The starting design was an 88-residue helical minibinder set against ribonuclease Z from Flavobacteriia. Every structure here was computed, and any effect on binding is a prediction rather than a measurement.

Target sequence: MISEQHDNYTLLKDEKDDIQDFASFLSRIYDQFKGKNLIVDLLKYEEASLMDLISFLELSNKHRATKQSFVLVNTALSRDEIPDELLVVPTVHEATDVISMEDMERELGF

Starting binder sequence: MDEEKKKKKKEFYENLSPESVARFLLRKLRNSPKNEGYAIVIRIIFFFADYSSEKLKEILEELKKEGASSEIIEILKKILEEVLKKKQ

Modelled complex:
């Protein structure tokens, strides 16, 4: 797994070819990412299924409960196919914008 | 708010993509009961109006393009009109 540190988020990329193994691996090592907004870059998985993306849902819920953003980046499915609880955007740039807006919301007390 | 903090917030809001903001607002409308969703969106739009009326125009156009309801579009247009009137 590749981890890139930025001022207000950490970008995570898979080094292998199995998206559900990546979700499991990230869950095992999750404690080191507490306190950081997370972008999980899944762009290489152009054929990802709904079940593949849902494999991140439990970790997303856990991370968001700590008032941190958790954003998947993938283009395989349309927004209508993905449950509302899981935030999936088509580019890393949009993921950074979403994190910025969620940080603003938390600052404003929404 | 001091001048440095105000300048950083203005640069922050100006750097946001209108497409990203529009999709974020539509997600809030989808994920909240109607009245609560409207209140959240309106508060966010007032923050954008404080920092960039040009960005607010772009966000409104993207909301129309993405299929936001005519009801919320009319509310946001009234906010934009008030912001532009104050800048005259």
């Amino acid at each position: 797994m590749i981890s890139e540190q930025h001022d207000n988020y950490t970008l995570l990329k898979d080094e292998k070819d199995d998206i559900q193994d990546f979700a499991s691996f990230l869950s095992r090592i999750y404690d080191q990412f507490k306190g950081k907004n997370l972008i999980v870059d899944l762009l290489k998985y152009e054929e990802a299924s709904l079940m593949d993306l849902i494999s991140f849902l439990e970790l997303s819920n856990k991370h968001r409960a700590t008032k941190q953003s958790f954003v998947l980046v993938n283009t395989a499915l349309s927004r209508d196919e993905i449950p509302d609880e899981l935030l999936v955007v088509p580019t890393v740039h949009e993921a950074t914008d979403v994190i910025s807006m969620e940080d603003m919301e938390r600052e404003l007390g929404f | 708010m001091d001048e440095e903090k105000k300048k950083k917030k203005k640069e922050f809001y100006e750097n946001l993509s209108p497409e990203s903001v529009a999709r974020f607002l539509l997600r809030k409308l989808r994920n909240s009961p109607k009245n609560e969703g409207y209140a959240i969106v309106i508060r966010i739009i007032f923050f954008f109006a404080d920092y960039s009326s040009e960005k607010l125009k772009e966000i409104l156009e993207e909301l129309k393009k993405e299929g936001a309801s005519s009801e919320i579009i009319e509310i946001l247009k009234k906010i934009l009109e008030e912001v532009l009137k104050k800048k005259q």

The binder lay along the target's C-terminal helix. Its Phe12, Tyr13, Val21, Phe24, Ile44 and Phe47 covered a largely nonpolar strip running from the target's Ser100 and Met101 through Met104 to Leu108 and Phe110. Binder Ser20 and the backbone of Ser17 hydrogen-bonded to target Asp97, while Arg27, Arg30 and Asn31 met the target loop around Asp84. Salt bridges joined binder Lys9, Arg23, Lys28, Arg30 and Glu66 to target Glu107, Glu94, Glu105, Asp84 and Arg79, respectively. Each new design was compared with the reference, the best design up to that point, initially this one.

The first design changed arginine 23, arginine 30 and phenylalanine 47 to methionine. Predicted affinity was much lower, and the binder could not be placed reliably. Methionine cannot sustain the arginines' salt bridges to target Glu94 and Asp84, a plausible cost, although the loss of the ring against target Leu108 may also have mattered.

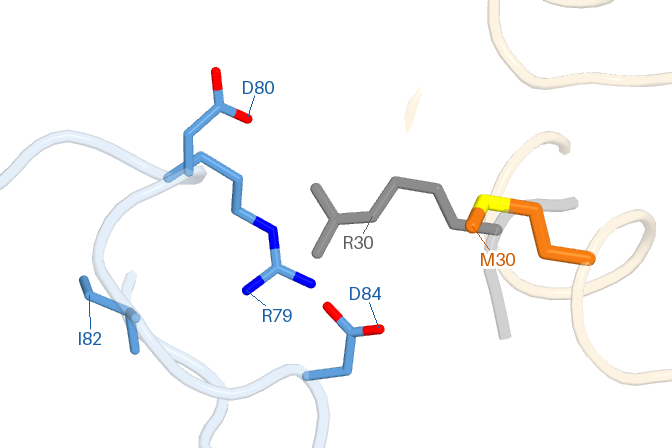
Arginine 30 to methionine near target Arg79 and Asp84, with the old side chain gray, the new one orange and target residues blue. Throughout, dashed lines are the polar contacts of just the one model drawn; the description keeps to bonds found in a majority of the models.

Valine 21 to isoleucine, phenylalanine 24 to valine and arginine 30 to asparagine were strongly disfavored by the calculation, leaving the binding geometry uncertain. In the binder's second helix, Val21 and Phe24 had shared target Met101. Shrinking the ring probably left that surface exposed, and asparagine offered no charge to target Asp84.

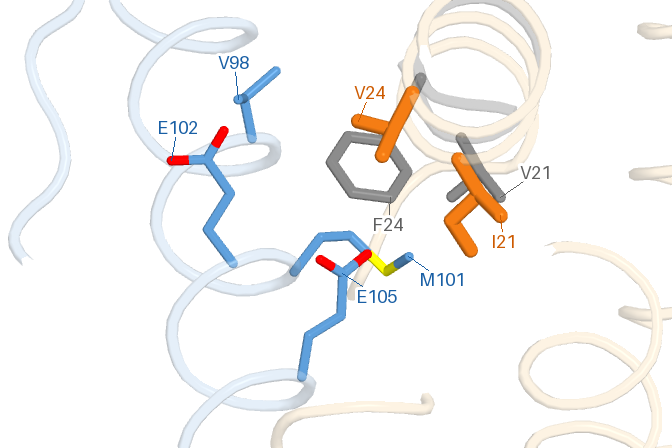
Phenylalanine 24 to valine and valine 21 to isoleucine, with target Met101, Glu102 and Glu105.

With lysine 9 to isoleucine, arginine 30 to tyrosine and arginine 43 to tyrosine, the modelled interaction got much weaker. No dependable complex emerged. The original residues had paired with target Glu107, Asp84 and the Leu108 backbone, and losing three positive charges may have suited this acidic surface poorly.

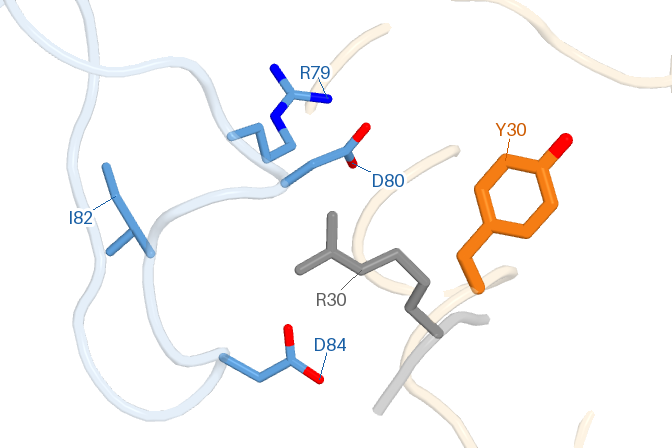
Arginine 30 to tyrosine, with target Arg79, Asp80 and Asp84.

Next came serine 17 to arginine and arginine 27 to isoleucine. Predicted affinity decreased, and the new contacts could not be read with confidence. Binder position 17 had bonded through its backbone, which arginine retains, whereas isoleucine has no side-chain donor to replace Arg27's hydrogen bond to the target's Asp84 backbone. Either replacement could have been responsible.

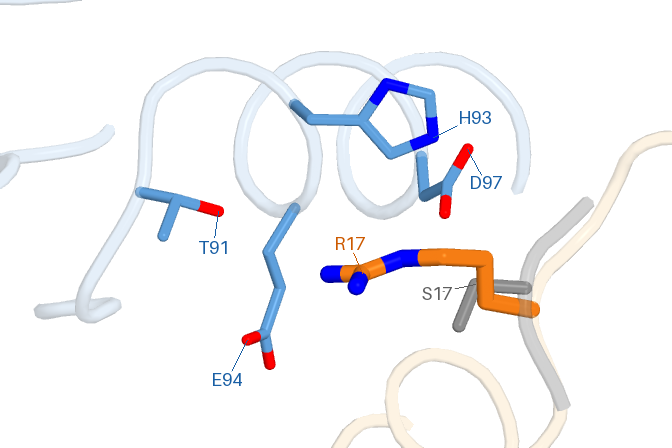
Serine 17 to arginine, with target His93, Glu94 and Asp97.

Arginine 27 to tyrosine, paired with serine 32 to methionine, was disfavored by the calculation. Binder Arg27 had touched target Asp84 and Leu87, while Ser32 sat in a loop without a lasting partner. The resulting placement was too uncertain to show what had caused the decline.

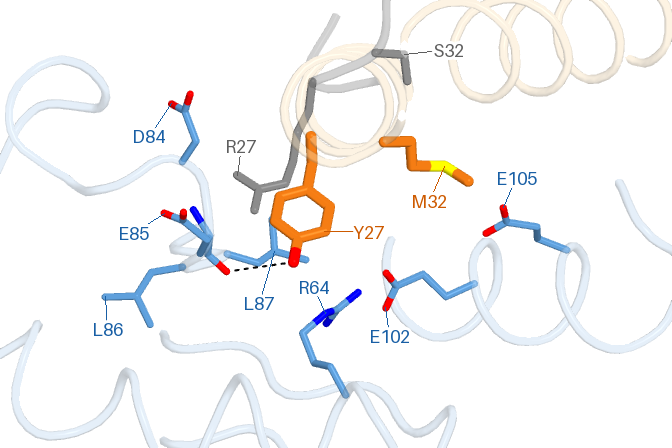
Arginine 27 to tyrosine and serine 32 to methionine, with target Asp84, Leu87 and Glu102.

Phenylalanine 24 to leucine, made alone, lowered predicted affinity sharply and left no well-defined complex. The ring had spanned target Met101, Glu102 and Glu105. Since leucine is also hydrophobic, the position appeared to need the reach and flat face of an aromatic side chain.

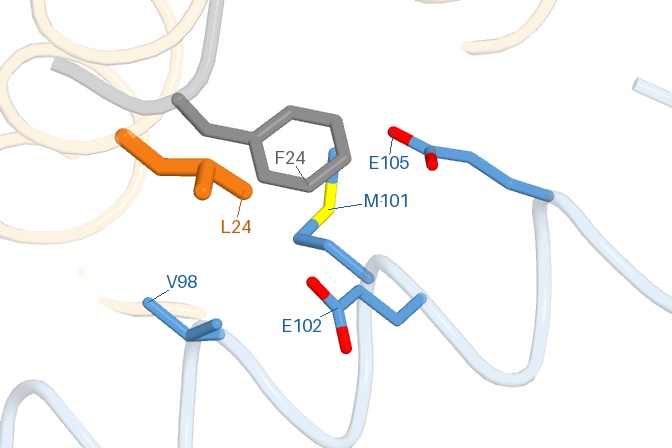
Phenylalanine 24 to leucine, with target Met101, Glu102 and Glu105.

Leucine 16 to phenylalanine, phenylalanine 24 to tyrosine and isoleucine 40 to phenylalanine left predicted affinity about the same. Binder Tyr24 covered target Val98, Met101 and Glu102 and hydrogen-bonded to Glu105, consistent with a need for a ring. Binder Phe40 settled against target Glu105 and Phe110, but Phe16 only grazed Asp97, and Arg43 lost its hydrogen bond. Gains and losses may have cancelled, and the reference stayed.

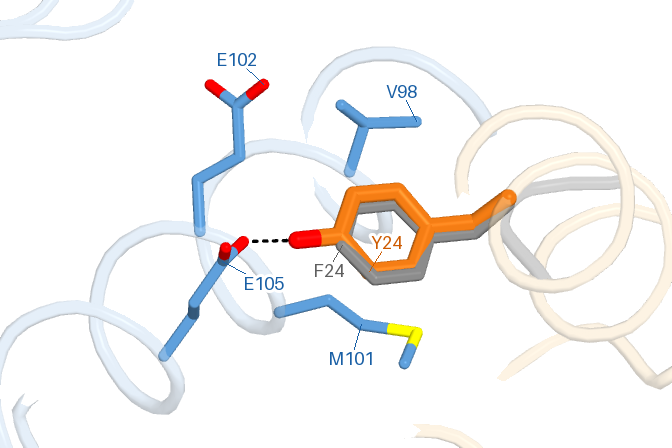
Phenylalanine 24 to tyrosine, with target Val98, Met101, Glu102 and Glu105.

The following design combined serine 17 to valine, lysine 28 to histidine and isoleucine 44 to leucine. The modelled interaction became far weaker, with no trustworthy placement. Histidine, shorter and mostly neutral, would poorly replace Lys28's salt bridge to target Glu105. Reshaping binder position 44 against target Met104 and Phe110, or branching position 17, could also have contributed.

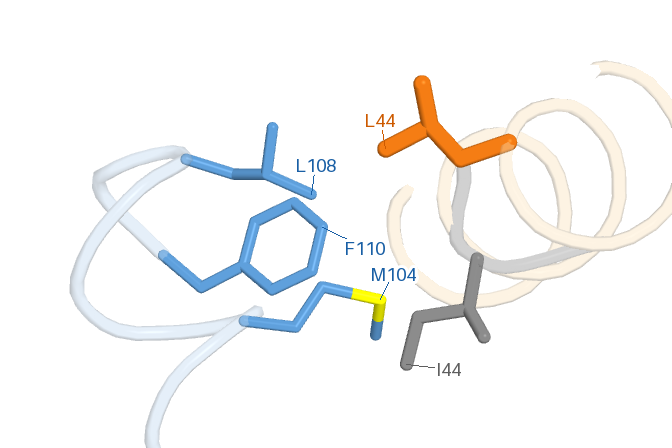
Isoleucine 44 to leucine, laid onto the earlier design's pose, with target Met104, Leu108 and Phe110.

Serine 17 to glutamate, arginine 23 to lysine and phenylalanine 47 to isoleucine made little difference to predicted affinity and were not kept. Each preserved its predecessor's role. The binder's Glu17 backbone still bonded to target Asp97, Lys23 still paired with Glu94, and Ile47 lay against Leu108 and also Met104.

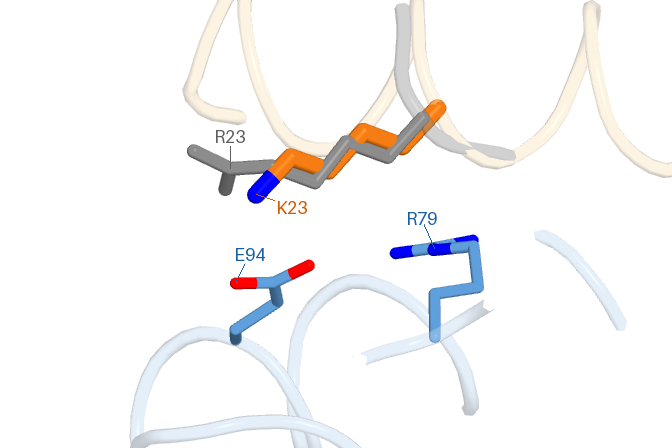
Arginine 23 to lysine, with target Arg79 and Glu94.

Asparagine 31 to isoleucine increased predicted affinity, and this design became the reference. At the end of the binder's second helix, both side chains rested against target Asp84, so the contacts did not explain the gain. Isoleucine may have offered more nonpolar surface or steadied the helix better than asparagine.

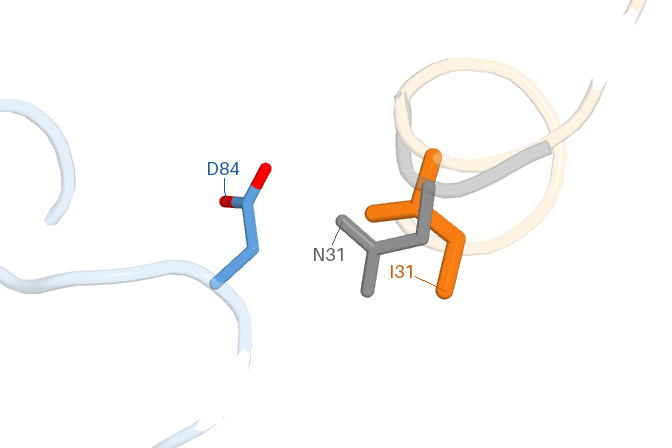
Asparagine 31 to isoleucine, with target Asp84.

Tyrosine 13 to phenylalanine and serine 53 to proline were strongly favored by the calculation, and both were carried forward. Binder Phe13 kept the contact with target Met104, and Phe12 joined it as Ile44 and Phe47 withdrew. The binder's Lys9 salt bridge disappeared, suggesting it was dispensable. Dropping the hydroxyl may have suited the nonpolar methionine, while Pro53, off the interface, may have stiffened the start of the binder's fourth helix. Their contributions could not be separated.

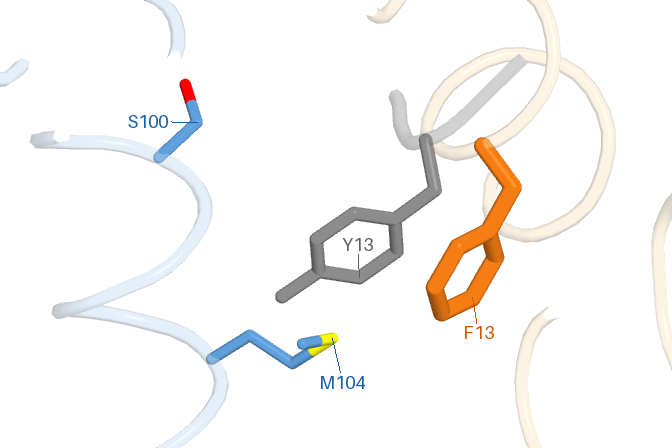
Tyrosine 13 to phenylalanine, with target Ser100 and Met104.

With serine 17 to glutamate, isoleucine 40 to leucine and phenylalanine 47 to leucine, the modelled interaction got stronger, and all three entered the reference. Binder Glu17 kept the backbone bond to target Asp97 and also leaned on His93. Leu40 reached target Glu105 and Phe110, where isoleucine had only brushed Glu105, and Leu47 kept Leu108 but released Phe110. Binder Ala39 now met Phe110, and Ile44 shifted back to Met104. The third helix seemed better seated, though no one replacement could be credited.

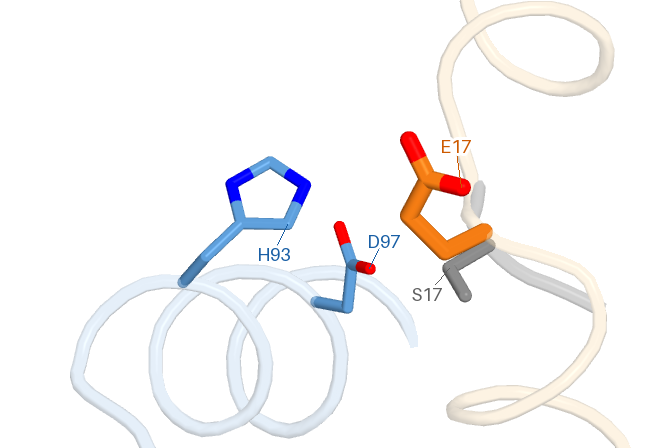
Serine 17 to glutamate, with target His93 and Asp97.

Lysine 5 to glutamate, lysine 8 to arginine and arginine 27 to tyrosine left predicted affinity essentially level, so the reference stood. The first two positions did not engage the target. Binder Tyr27 reproduced the hydrogen bond to the target's Asp84 backbone and the contact with Leu87. The earlier decline with this tyrosine may therefore have come from Met32 or from the different background.

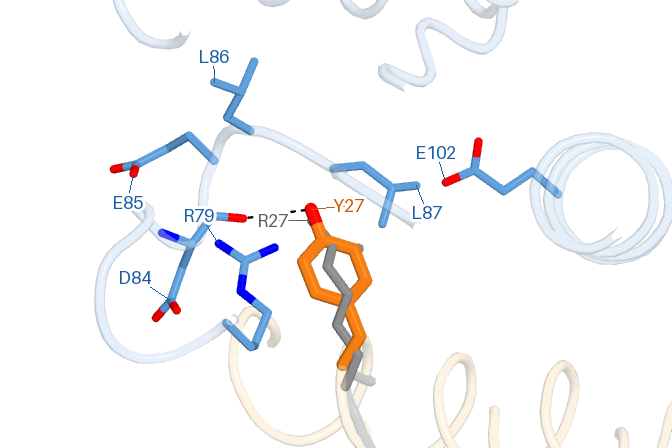
Arginine 27 to tyrosine, with target Asp84, Leu87 and Glu102.

Lysine 9 to arginine was neither favored nor disfavored by the calculation and was set aside. This position in the binder's first helix had already lost its target partner, and arginine found no new one.

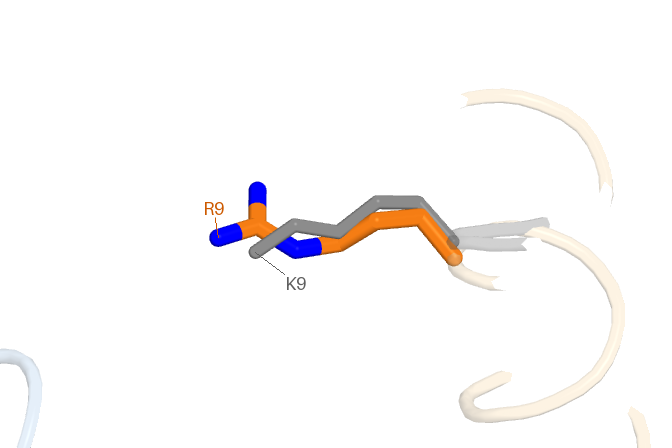
Lysine 9 to arginine, with no target residue close enough to be drawn.

For lysine 28 to tyrosine with glutamate 66 to isoleucine, predicted affinity was much lower. Binder Tyr28 still touched target Glu105 but could not form a salt bridge, and Ile66 lost the pairing with target Arg79. Either missing charge might have accounted for the drop.

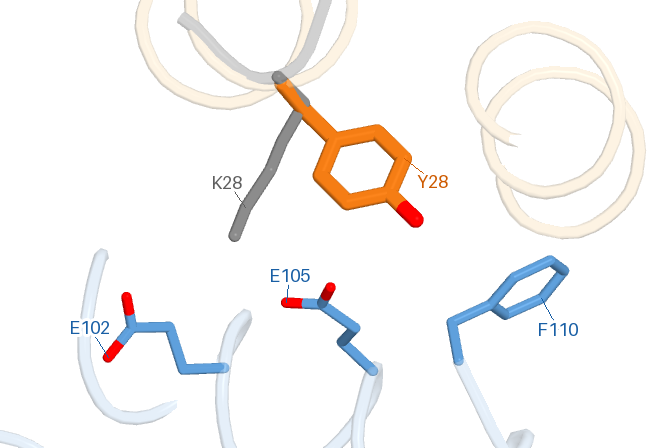
Lysine 28 to tyrosine, with target Glu102, Glu105 and Phe110.

Glutamate 66 to asparagine, on its own, left the modelled interaction about as strong and was not retained. The salt bridge to target Arg79 vanished here too, apparently at little cost. That pointed toward binder position 28 in the preceding design, although a penalty specific to Ile66 remained possible.

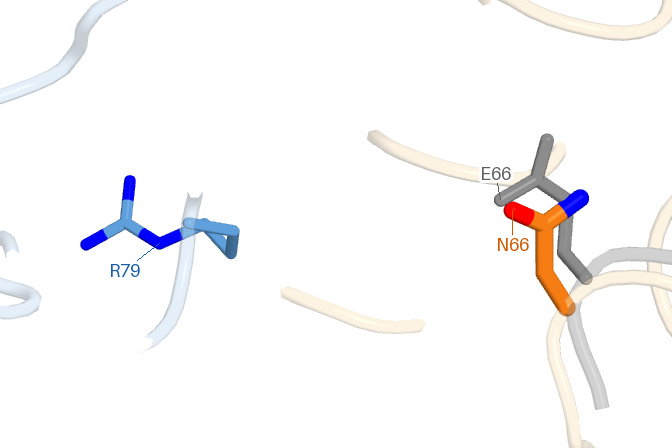
Glutamate 66 to asparagine, with target Arg79.

Arginine 23 to threonine and isoleucine 31 to asparagine decreased predicted affinity. Binder Thr23 escaped the like charge of target Arg79 but gave up the salt bridge to Glu94. Asn31 only skimmed target Asp84, and binder Arg27 slipped off Leu87. Because this design also undid an earlier gain, the cost of threonine itself was unclear.

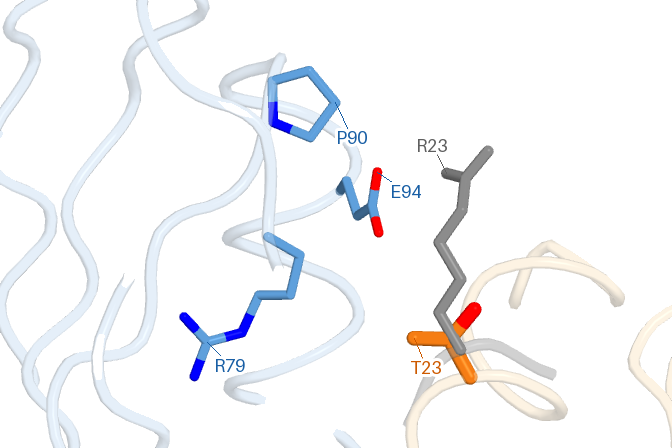
Arginine 23 to threonine, with target Arg79, Pro90 and Glu94.

Lysine 9 to arginine together with glutamate 36 to lysine produced no clear change in predicted affinity, and neither was adopted. Binder Arg9 again had no partner. Position 36 made only glancing contact with target Phe110 before and after, which probably explained why reversing its charge mattered so little.

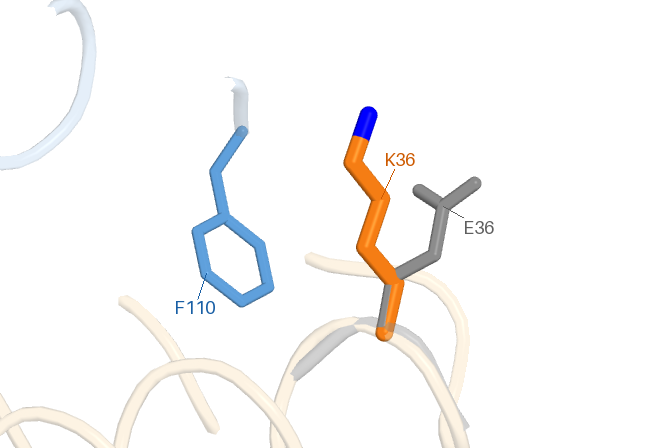
Glutamate 36 to lysine, with target Phe110.

Arginine 27 to tyrosine and arginine 30 to lysine held predicted affinity roughly steady, leaving the reference in place. Binder Tyr27 again kept its contacts with target Asp84 and Leu87, and Lys30 preserved the Asp84 salt bridge. The neutral residues tried at position 30 had all appeared in much less favored combinations, suggesting that positive charge was the useful feature.

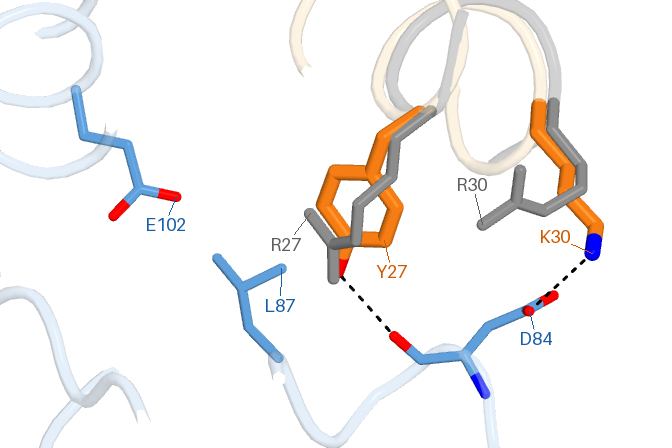
Arginine 27 to tyrosine and arginine 30 to lysine, with target Asp84, Leu87 and Glu102.

The best design overall carried Phe13, Glu17, Ile31, Leu40, Leu47 and Pro53. Its predicted affinity was far higher than that of the starting design, and its interface was modelled with confidence.

Final binder sequence: MDEEKKKKKKEFFENLEPESVARFLLRKLRISPKNEGYALVIRIIFLFADYSPEKLKEILEELKKEGASSEIIEILKKILEEVLKKKQ

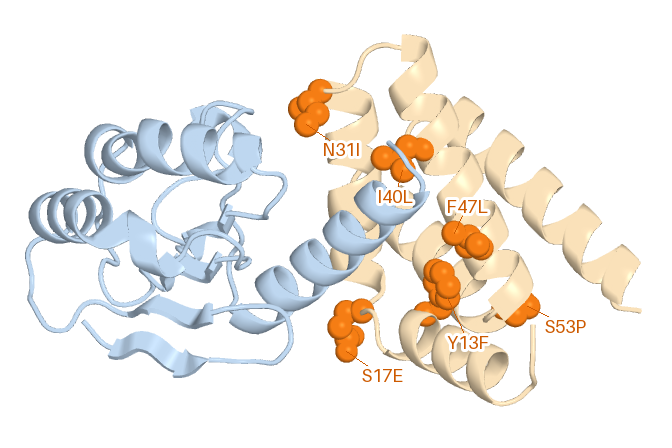
The final complex, with the target pale blue, the binder pale orange and side chains that differ from the start as orange spheres.

The predictions favored a binder that covered the nonpolar strip of the target's C-terminal helix. That meant an aromatic ring at binder position 24 over target Met101, beside Val21, and phenylalanines at 12 and 13 against Met104. Aliphatic side chains at 40, 44 and 47 suited the target's Met104, Leu108 and Phe110. Isoleucine was preferred to asparagine at 31, and proline at 53 accompanied the largest gain.

Around this core, the favored designs kept positive charges at binder positions 23, 28 and 30, facing target Glu94, Glu105 and Asp84. They also held target Asp97 through Ser20 and the backbone of residue 17, and offered the Asp84 backbone a long hydrogen-bond donor, arginine or tyrosine, at 27. The salt bridges from binder positions 9 and 66 appeared optional. The clearest thing to avoid was a smaller aliphatic side chain at 24. Neutral residues at 23, 28 or 30 were also disfavored, though only ever tested alongside other replacements.